# Mutating a minibinder against Csm2

The target was the CRISPR system Cms protein Csm2 from Eubacteriales.

Target sequence: MILTNENYLKEAEKVIDNLCKDKRTGKQLYAPKITTTKLRKILSMVSEIYSDASRLREEKLDTEMKSRLQYLKLHIIYEEGREAVVKEFVEESKLTAALDEVKDSKSQLINFCHYVEALVAYRKFKGNDK

Starting binder sequence: SEEEEEEEEEDIIEEFIDLIPYLLQLIKAGADPEEIKKQAAQLRKKIKKFSKKVKDDPKKQKIAEAMFTVLNLIEKRVEEMIEEEKKEKQ

Predicted starting complex, target first:
Amino acid sequence: MILTNENYLKEAEKVIDNLCKDKRTGKQLYAPKITTTKLRKILSMVSEIYSDASRLREEKLDTEMKSRLQYLKLHIIYEEGREAVVKEFVEESKLTAALDEVKDSKSQLINFCHYVEALVAYRKFKGNDK
Amino acid sequence: SEEEEEEEEEDIIEEFIDLIPYLLQLIKAGADPEEIKKQAAQLRKKIKKFSKKVKDDPKKQKIAEAMFTVLNLIEKRVEEMIEEEKKEKQ
């Protein structure tokens, strides 16, 4: 999935709205099953990456930042394998695909971080975020 | 037993997850690249053993591939640091 500075909000809203529907039964849920608590470690890593990326002067990401992105990806893969609600969120948001499309581009990394922030904002807006 | 094997496999993954932030911090601080290289090599041996044990499990193979990818980039950064030291001494 390729994120732009014009589409990340709309994409995040779609994801959260879709997570309010049980795809197997069609039942409308009051709020998504996923919570920011379940995502806490992933969100913390993204926040730190965004802070550091915002200070970078070069558009091309260096090996150290690429290492941190692959570590983030490993953590996402590990968590989705352990918890079904995390798996549903990662699949619906296409989080790993969006992360893969960053490659070595700072601007794409910033778009990815904005997308994650938007996902959190829309998740919290639905309420019942325990 | 299968339960003991599963716990051992999860322990290896968690050890990797816990050690990577430490290695990244050493890189950021400009620590001795030979020390980082030594620790990365020890982790690589454990991940190779893990990968062989789980070769028939697609989900665990996906985790193994992600661990190798992280380690490959850390080792690449270490080689860059070693080369930078050589240029400083010339």

All structures and effects were computed rather than measured, with each effect drawn from a comparison of predicted interfaces.

## Trial 1

The starting binder, the first reference, received I17→V, I20→M and L73→Q. Both isoleucines had touched target Y71, I17 also reached Y78, and L73 lay against target K66, S67 and Q70. The mutations were predicted to weaken binding greatly. The binder could not be placed reliably on the target, so no contacts could explain the loss.

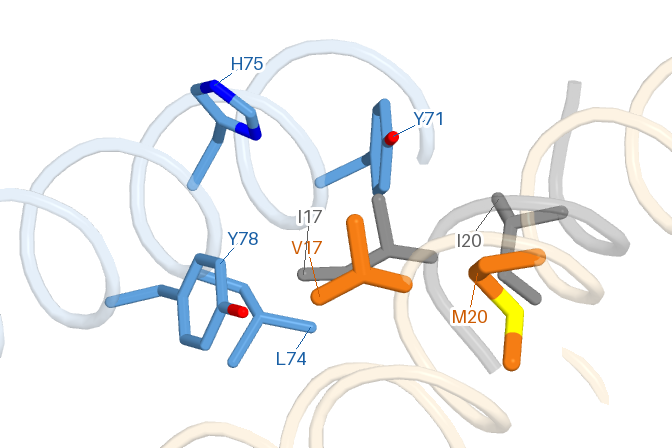
Binder I17→V and I20→M near target Y71, L74, H75 and Y78, with old side chains gray, new ones orange and target residues blue. In every panel, a dashed line is a polar contact in that particular model; the text counts only contacts that most of the models share.

## Trial 2

E10→W, P21→L and L73→E replaced a hydrogen-bond partner of target Y78, a proline against target Y71 and the leucine beside target K66, S67 and Q70. Together they were predicted to strengthen binding, and this design became the reference. W10 spread across target Y78, G81 and R82, L21 stayed on Y71, and E73 kept only Q70. Added nonpolar surface on the binder's first helix may have outweighed the packing lost at 73.

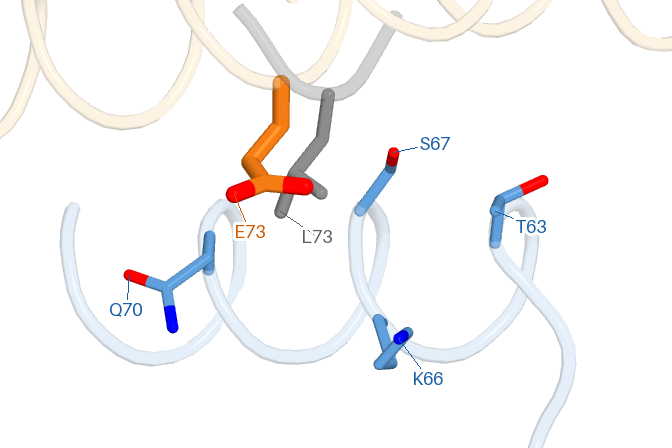
Binder L73→E beside target T63, K66, S67 and Q70.

## Trial 3

K45→R changed a second-helix residue with no lasting target contact, while E73→L replaced the glutamate on target Q70. The pair was predicted to strengthen binding and was carried into the new reference. R45 remained off the interface, whereas L73 regained target K66 and S67. Leucine probably fitted the carbon portions of these polar side chains better, although its effect was not isolated.

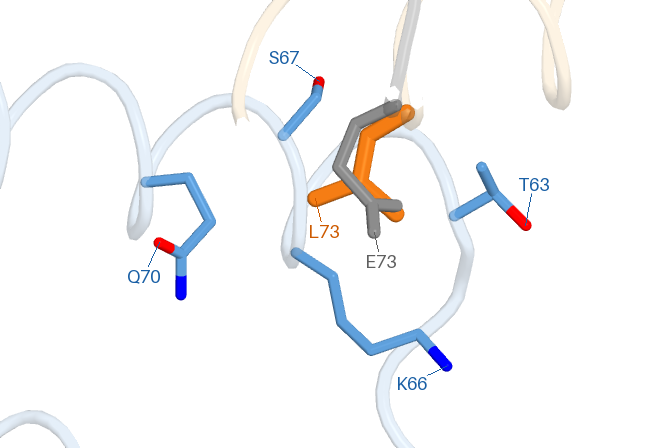
Binder E73→L beside target T63, K66, S67 and Q70.

## Trial 4

This trial combined W10→Y, K62→R and E80→S. W10 had covered target Y78, G81 and R82, K62 had touched target I77 and paired with target E80, and the binder's own E80 had hydrogen-bonded to target T63. A large weakening of binding was predicted. Y10 and R62 kept their partners, but S80 let go of T63 and binder E14 left Y78. Either loss could have contributed.

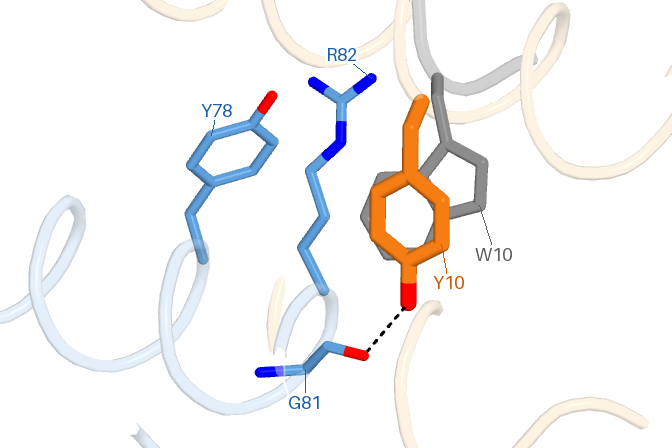
Binder W10→Y with target Y78, G81 and R82.

## Trial 5

I20→W and R77→T altered residues resting on target Y71 and T63, respectively. Predicted binding weakened sharply. W20 reached target Y71 and L74, and T77 traded T63 for a hydrogen bond to target S67. Binder I27 also lost target E64, so the bulky indole may have shifted the first helix.

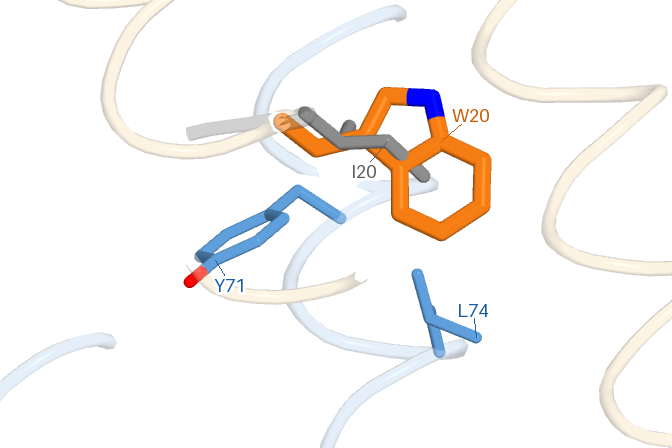
Binder I20→W with target Y71 and L74.

## Trial 6

Before L24→F, K76→D and R77→K, the leucine had touched target Y71 and both basic residues had touched target T63, with K76 near the positive target K66. The set was predicted to weaken binding. F24 added target S67, but neither D76 nor K77 held a stable contact. Any relief of charge repulsion apparently failed to offset the lost packing.

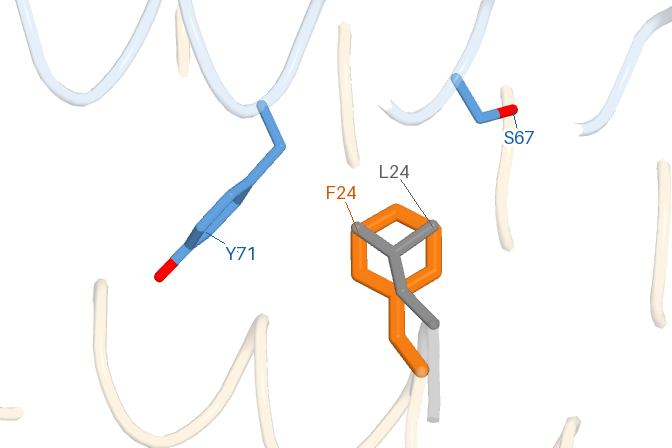
Binder L24→F with target S67 and Y71.

## Trial 7

E7→W replaced a salt-bridge partner of target R82, and I63→T an isoleucine against target I77 and Y78. Binding was predicted to weaken greatly. W7 lay on R82 without a complementary charge, and binder T63 retained only Y78. Losing both an ion pair and hydrophobic cover was a plausible cause.

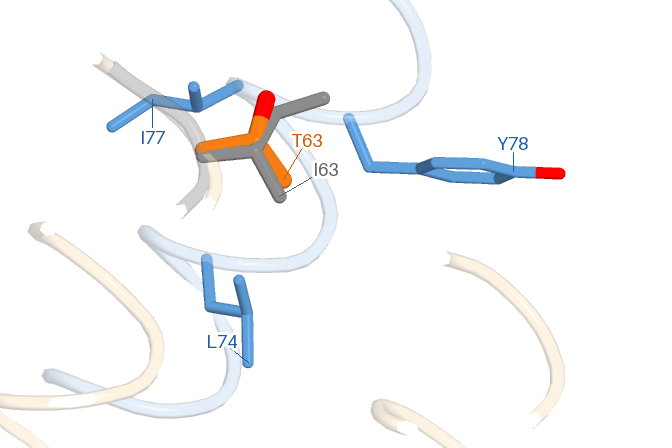
Binder I63→T near target L74, I77 and Y78.

## Trial 8

W10→M, L73→T and K76→H changed the ring over target Y78, G81 and R82, the leuc­ine along target K66, S67 and Q70, and the lysine on target T63. The prediction was weaker binding. M10 missed G81, T73 kept only S67, now with a hydrogen bond, and H76 merely grazed T63. The new polar bond seemed a poor exchange for broader packing.

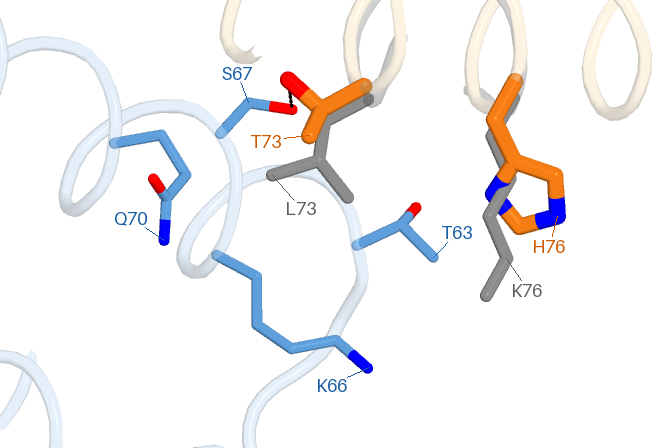
Binder L73→T and K76→H beside target T63, K66, S67 and Q70.

## Trial 9

Next came I17→L and I27→V. I17 had lain against target Y71, L74 and Y78, and I27 against target E64. Predicted binding was about unchanged, and the reference stayed. L17 stopped packing against Y71 but kept its backbone hydrogen bond to that residue and its other partners, while V27 only brushed E64. Both sites appeared to tolerate these conservative swaps.

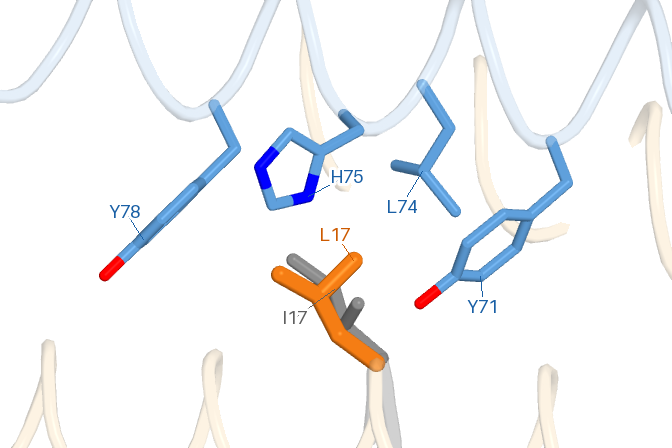
Binder I17→L near target Y71, L74, H75 and Y78.

## Trial 10

W10→E and L21→P restored starting residues where tryptophan had covered target Y78, G81 and R82 and leucine had met target Y71. This was predicted to weaken binding. E10 hardly reached Y78, P21 still met Y71, and binder E7 and E14 lost their salt bridges to R82. The result supported W10 and L21 as a pair, with the contacts suggesting a larger role for tryptophan.

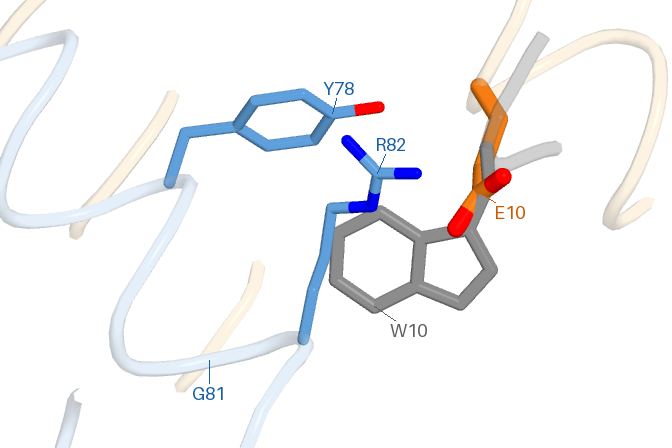
Binder W10→E with target Y78, G81 and R82.

## Trial 11

W10→F, E14→R and L73→Q were made together. W10 and E14 had both engaged target Y78 and R82, and L73 had spanned target K66, S67 and Q70. Modelled binding weakened greatly. F10 kept the tryptophan's partners, but R14 scarcely met Y78 and Q73 held only S67. Placing a positive charge near target R82 probably compounded the packing lost at 73.

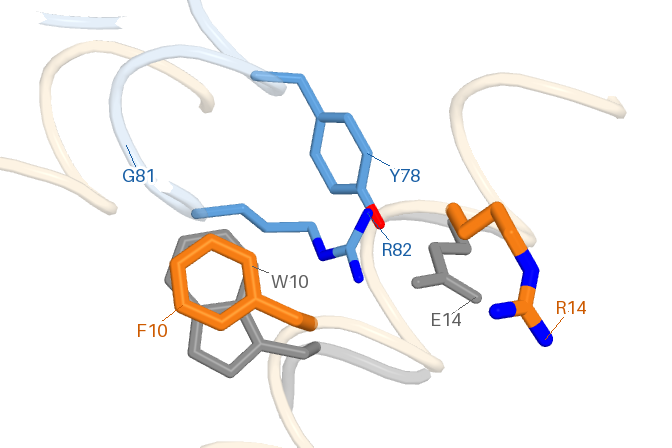
Binder W10→F and E14→R with target Y78, G81 and R82.

## Trial 12

E7→R and L24→K put positive charges where glutamate had paired with target R82 and leucine had touched target Y71. They were predicted to weaken binding. R7 found no steady partner, perhaps repelled by R82. K24 kept Y71 and hydrogen-bonded to target S67, but binder V70 lost Y71, suggesting a disturbed fit around that ring.

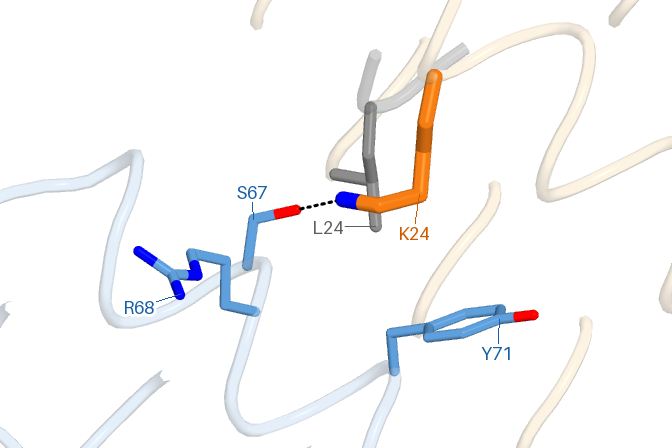
Binder L24→K near target S67, R68 and Y71.

## Trial 13

W10→E and R77→K changed opposite ends of the interface, where W10 had covered target Y78, G81 and R82 and R77 had touched target T63. Much weaker binding was predicted. K77 kept T63 and added target E64, but E10 only skimmed Y78 and R82, and binder E14 and E7 lost their respective bonds to those residues. The indole may have helped to organize its neighbours.

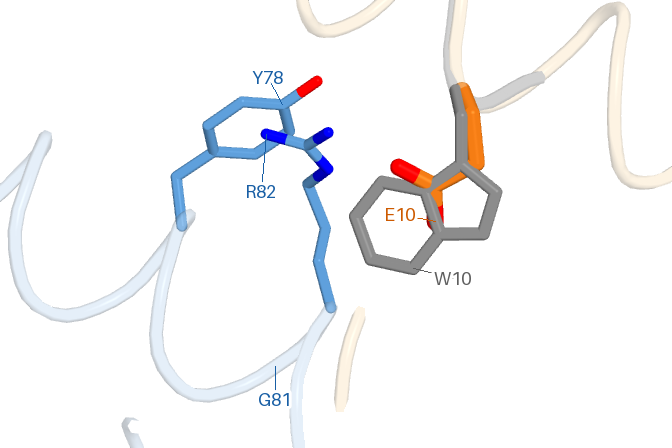
Binder W10→E beside target Y78, G81 and R82.

## Trial 14

L73→Q and K76→A replaced the leucine along target K66, S67 and Q70 and the lysine on target T63. The two were predicted to weaken binding. Q73 touched only S67, and A76 had no lasting partner. As in trial 6, reduced packing seemed to matter more than removing a like charge near K66.

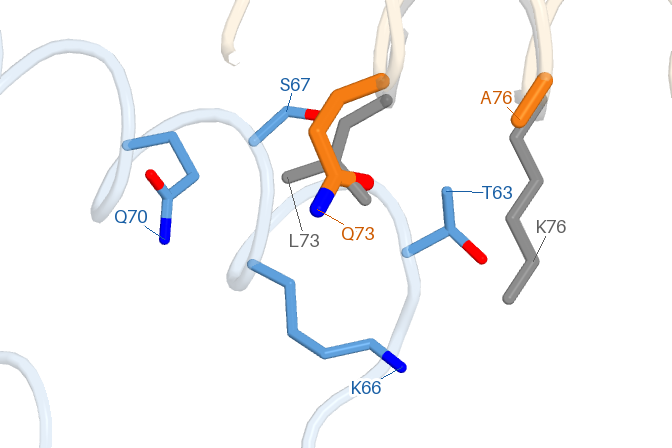
Binder L73→Q and K76→A beside target T63, K66, S67 and Q70.

## Trial 15

I17→M altered the residue against target Y71, L74 and Y78, and K62→H the one meeting target I77 and E80. Predicted binding hardly moved, so neither was kept. M17 packed against target L74, H75 and Y78, while H62 kept I77 but lost the salt bridge to E80. That bridge may have been dispensable, or offset by a new one between binder K28 and target D52.

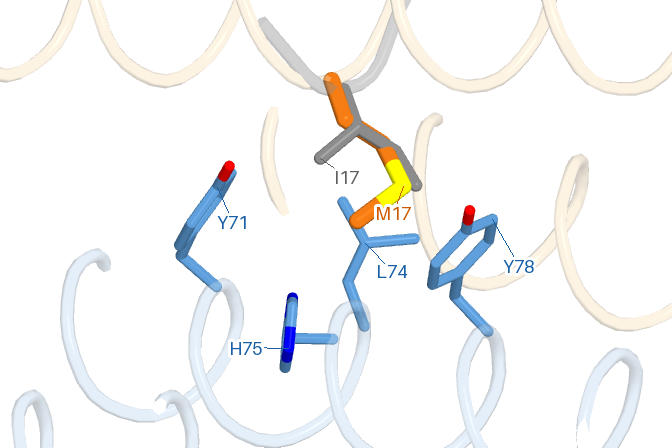
Binder I17→M near target Y71, L74, H75 and Y78.

## Trial 16

E7→Q and I63→V revisited the glutamate paired with target R82 and the isoleucine on target I77 and Y78. Binding was predicted to stay much the same, leaving the reference in place. Q7 hydrogen-bonded to R82, and V63 retained I77. Unlike trial 7, this preserved a polar partner at 7 and a nonpolar side chain at 63, which may explain the tolerance.

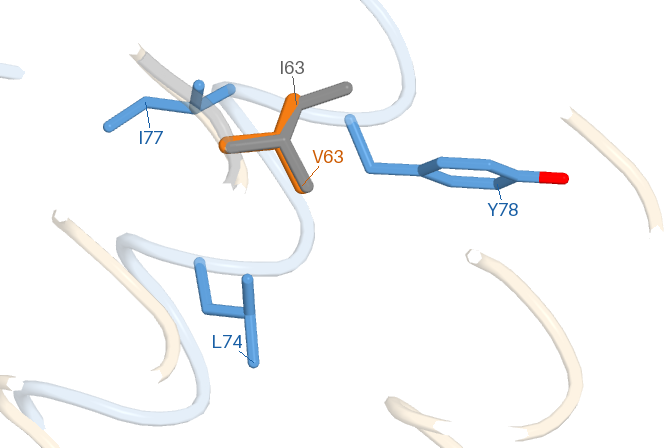
Binder I63→V near target L74, I77 and Y78.

## Trial 17

W10→M, K76→M and R77→L replaced the ring over target Y78, G81 and R82 and both basic residues on target T63. Computed binding weakened. M10 lost G81 and M76 made only glancing contact with T63, although L77 reached target T63 and E64. Thinner packing at both ends was a possible reason.

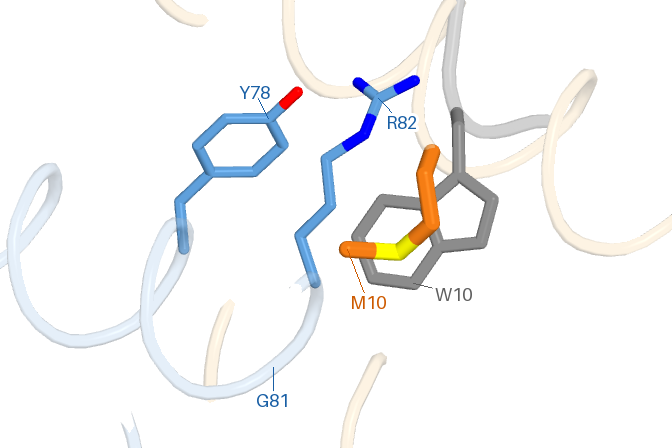
Binder W10→M with target Y78, G81 and R82.

## Trial 18

The mutations were I17→V, V70→H and R77→Y. I17 and V70 had shared target Y71 and L74, and R77 had touched target T63. They were predicted to weaken binding substantially. V17 lost the backbone hydrogen bond to Y71, H70 gave up L74 while hydrogen-bonding to target S67, and Y77 added target E64. A larger, polar ring may have suited the hydrophobic centre poorly, though histidine was not tested alone.

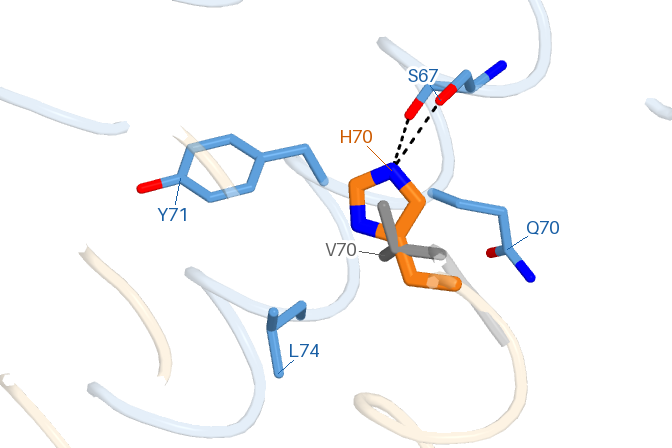
Binder V70→H among target S67, Q70, Y71 and L74.

## What the predictions favor

The best design came from trial 3 and differed from the start by E10→W, P21→L and K45→R.

Final sequence: SEEEEEEEEWDIIEEFIDLILYLLQLIKAGADPEEIKKQAAQLRRKIKKFSKKVKDDPKKQKIAEAMFTVLNLIEKRVEEMIEEEKKEKQ

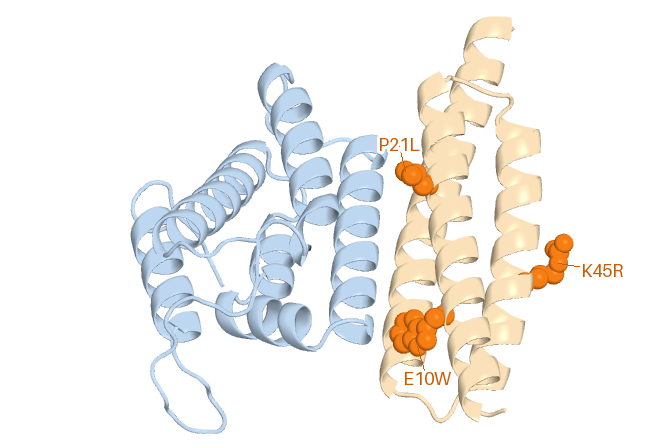
The final complex, with the target pale blue, the binder pale orange and side chains that differ from the start as orange spheres.

The predictions favor nonpolar cover for target Y71, L74, I77 and Y78, supplied by binder I13, I17, I20, L21 and L24 on the first helix and I63, A66, M67 and V70 on the third. Leucine or methionine at 17 and valine at 63 were tolerated. At one end, the favored arrangement is tryptophan at 10 across target Y78, G81 and R82, with glutamate at 14 and glutamate or glutamine at 7 facing R82. At the other, it is leucine at 73 along target K66, S67 and Q70, with the long binder side chains K76, R77 and E80 reaching target T63.

Because mutations were always combined, advice on single positions remains an inference. The predictions argue against positive charges at binder positions 7 and 14, smaller residues at 10, bulky rings at 20 and 24, polar residues at 63, 70 and 73, and short side chains at 76 and 80.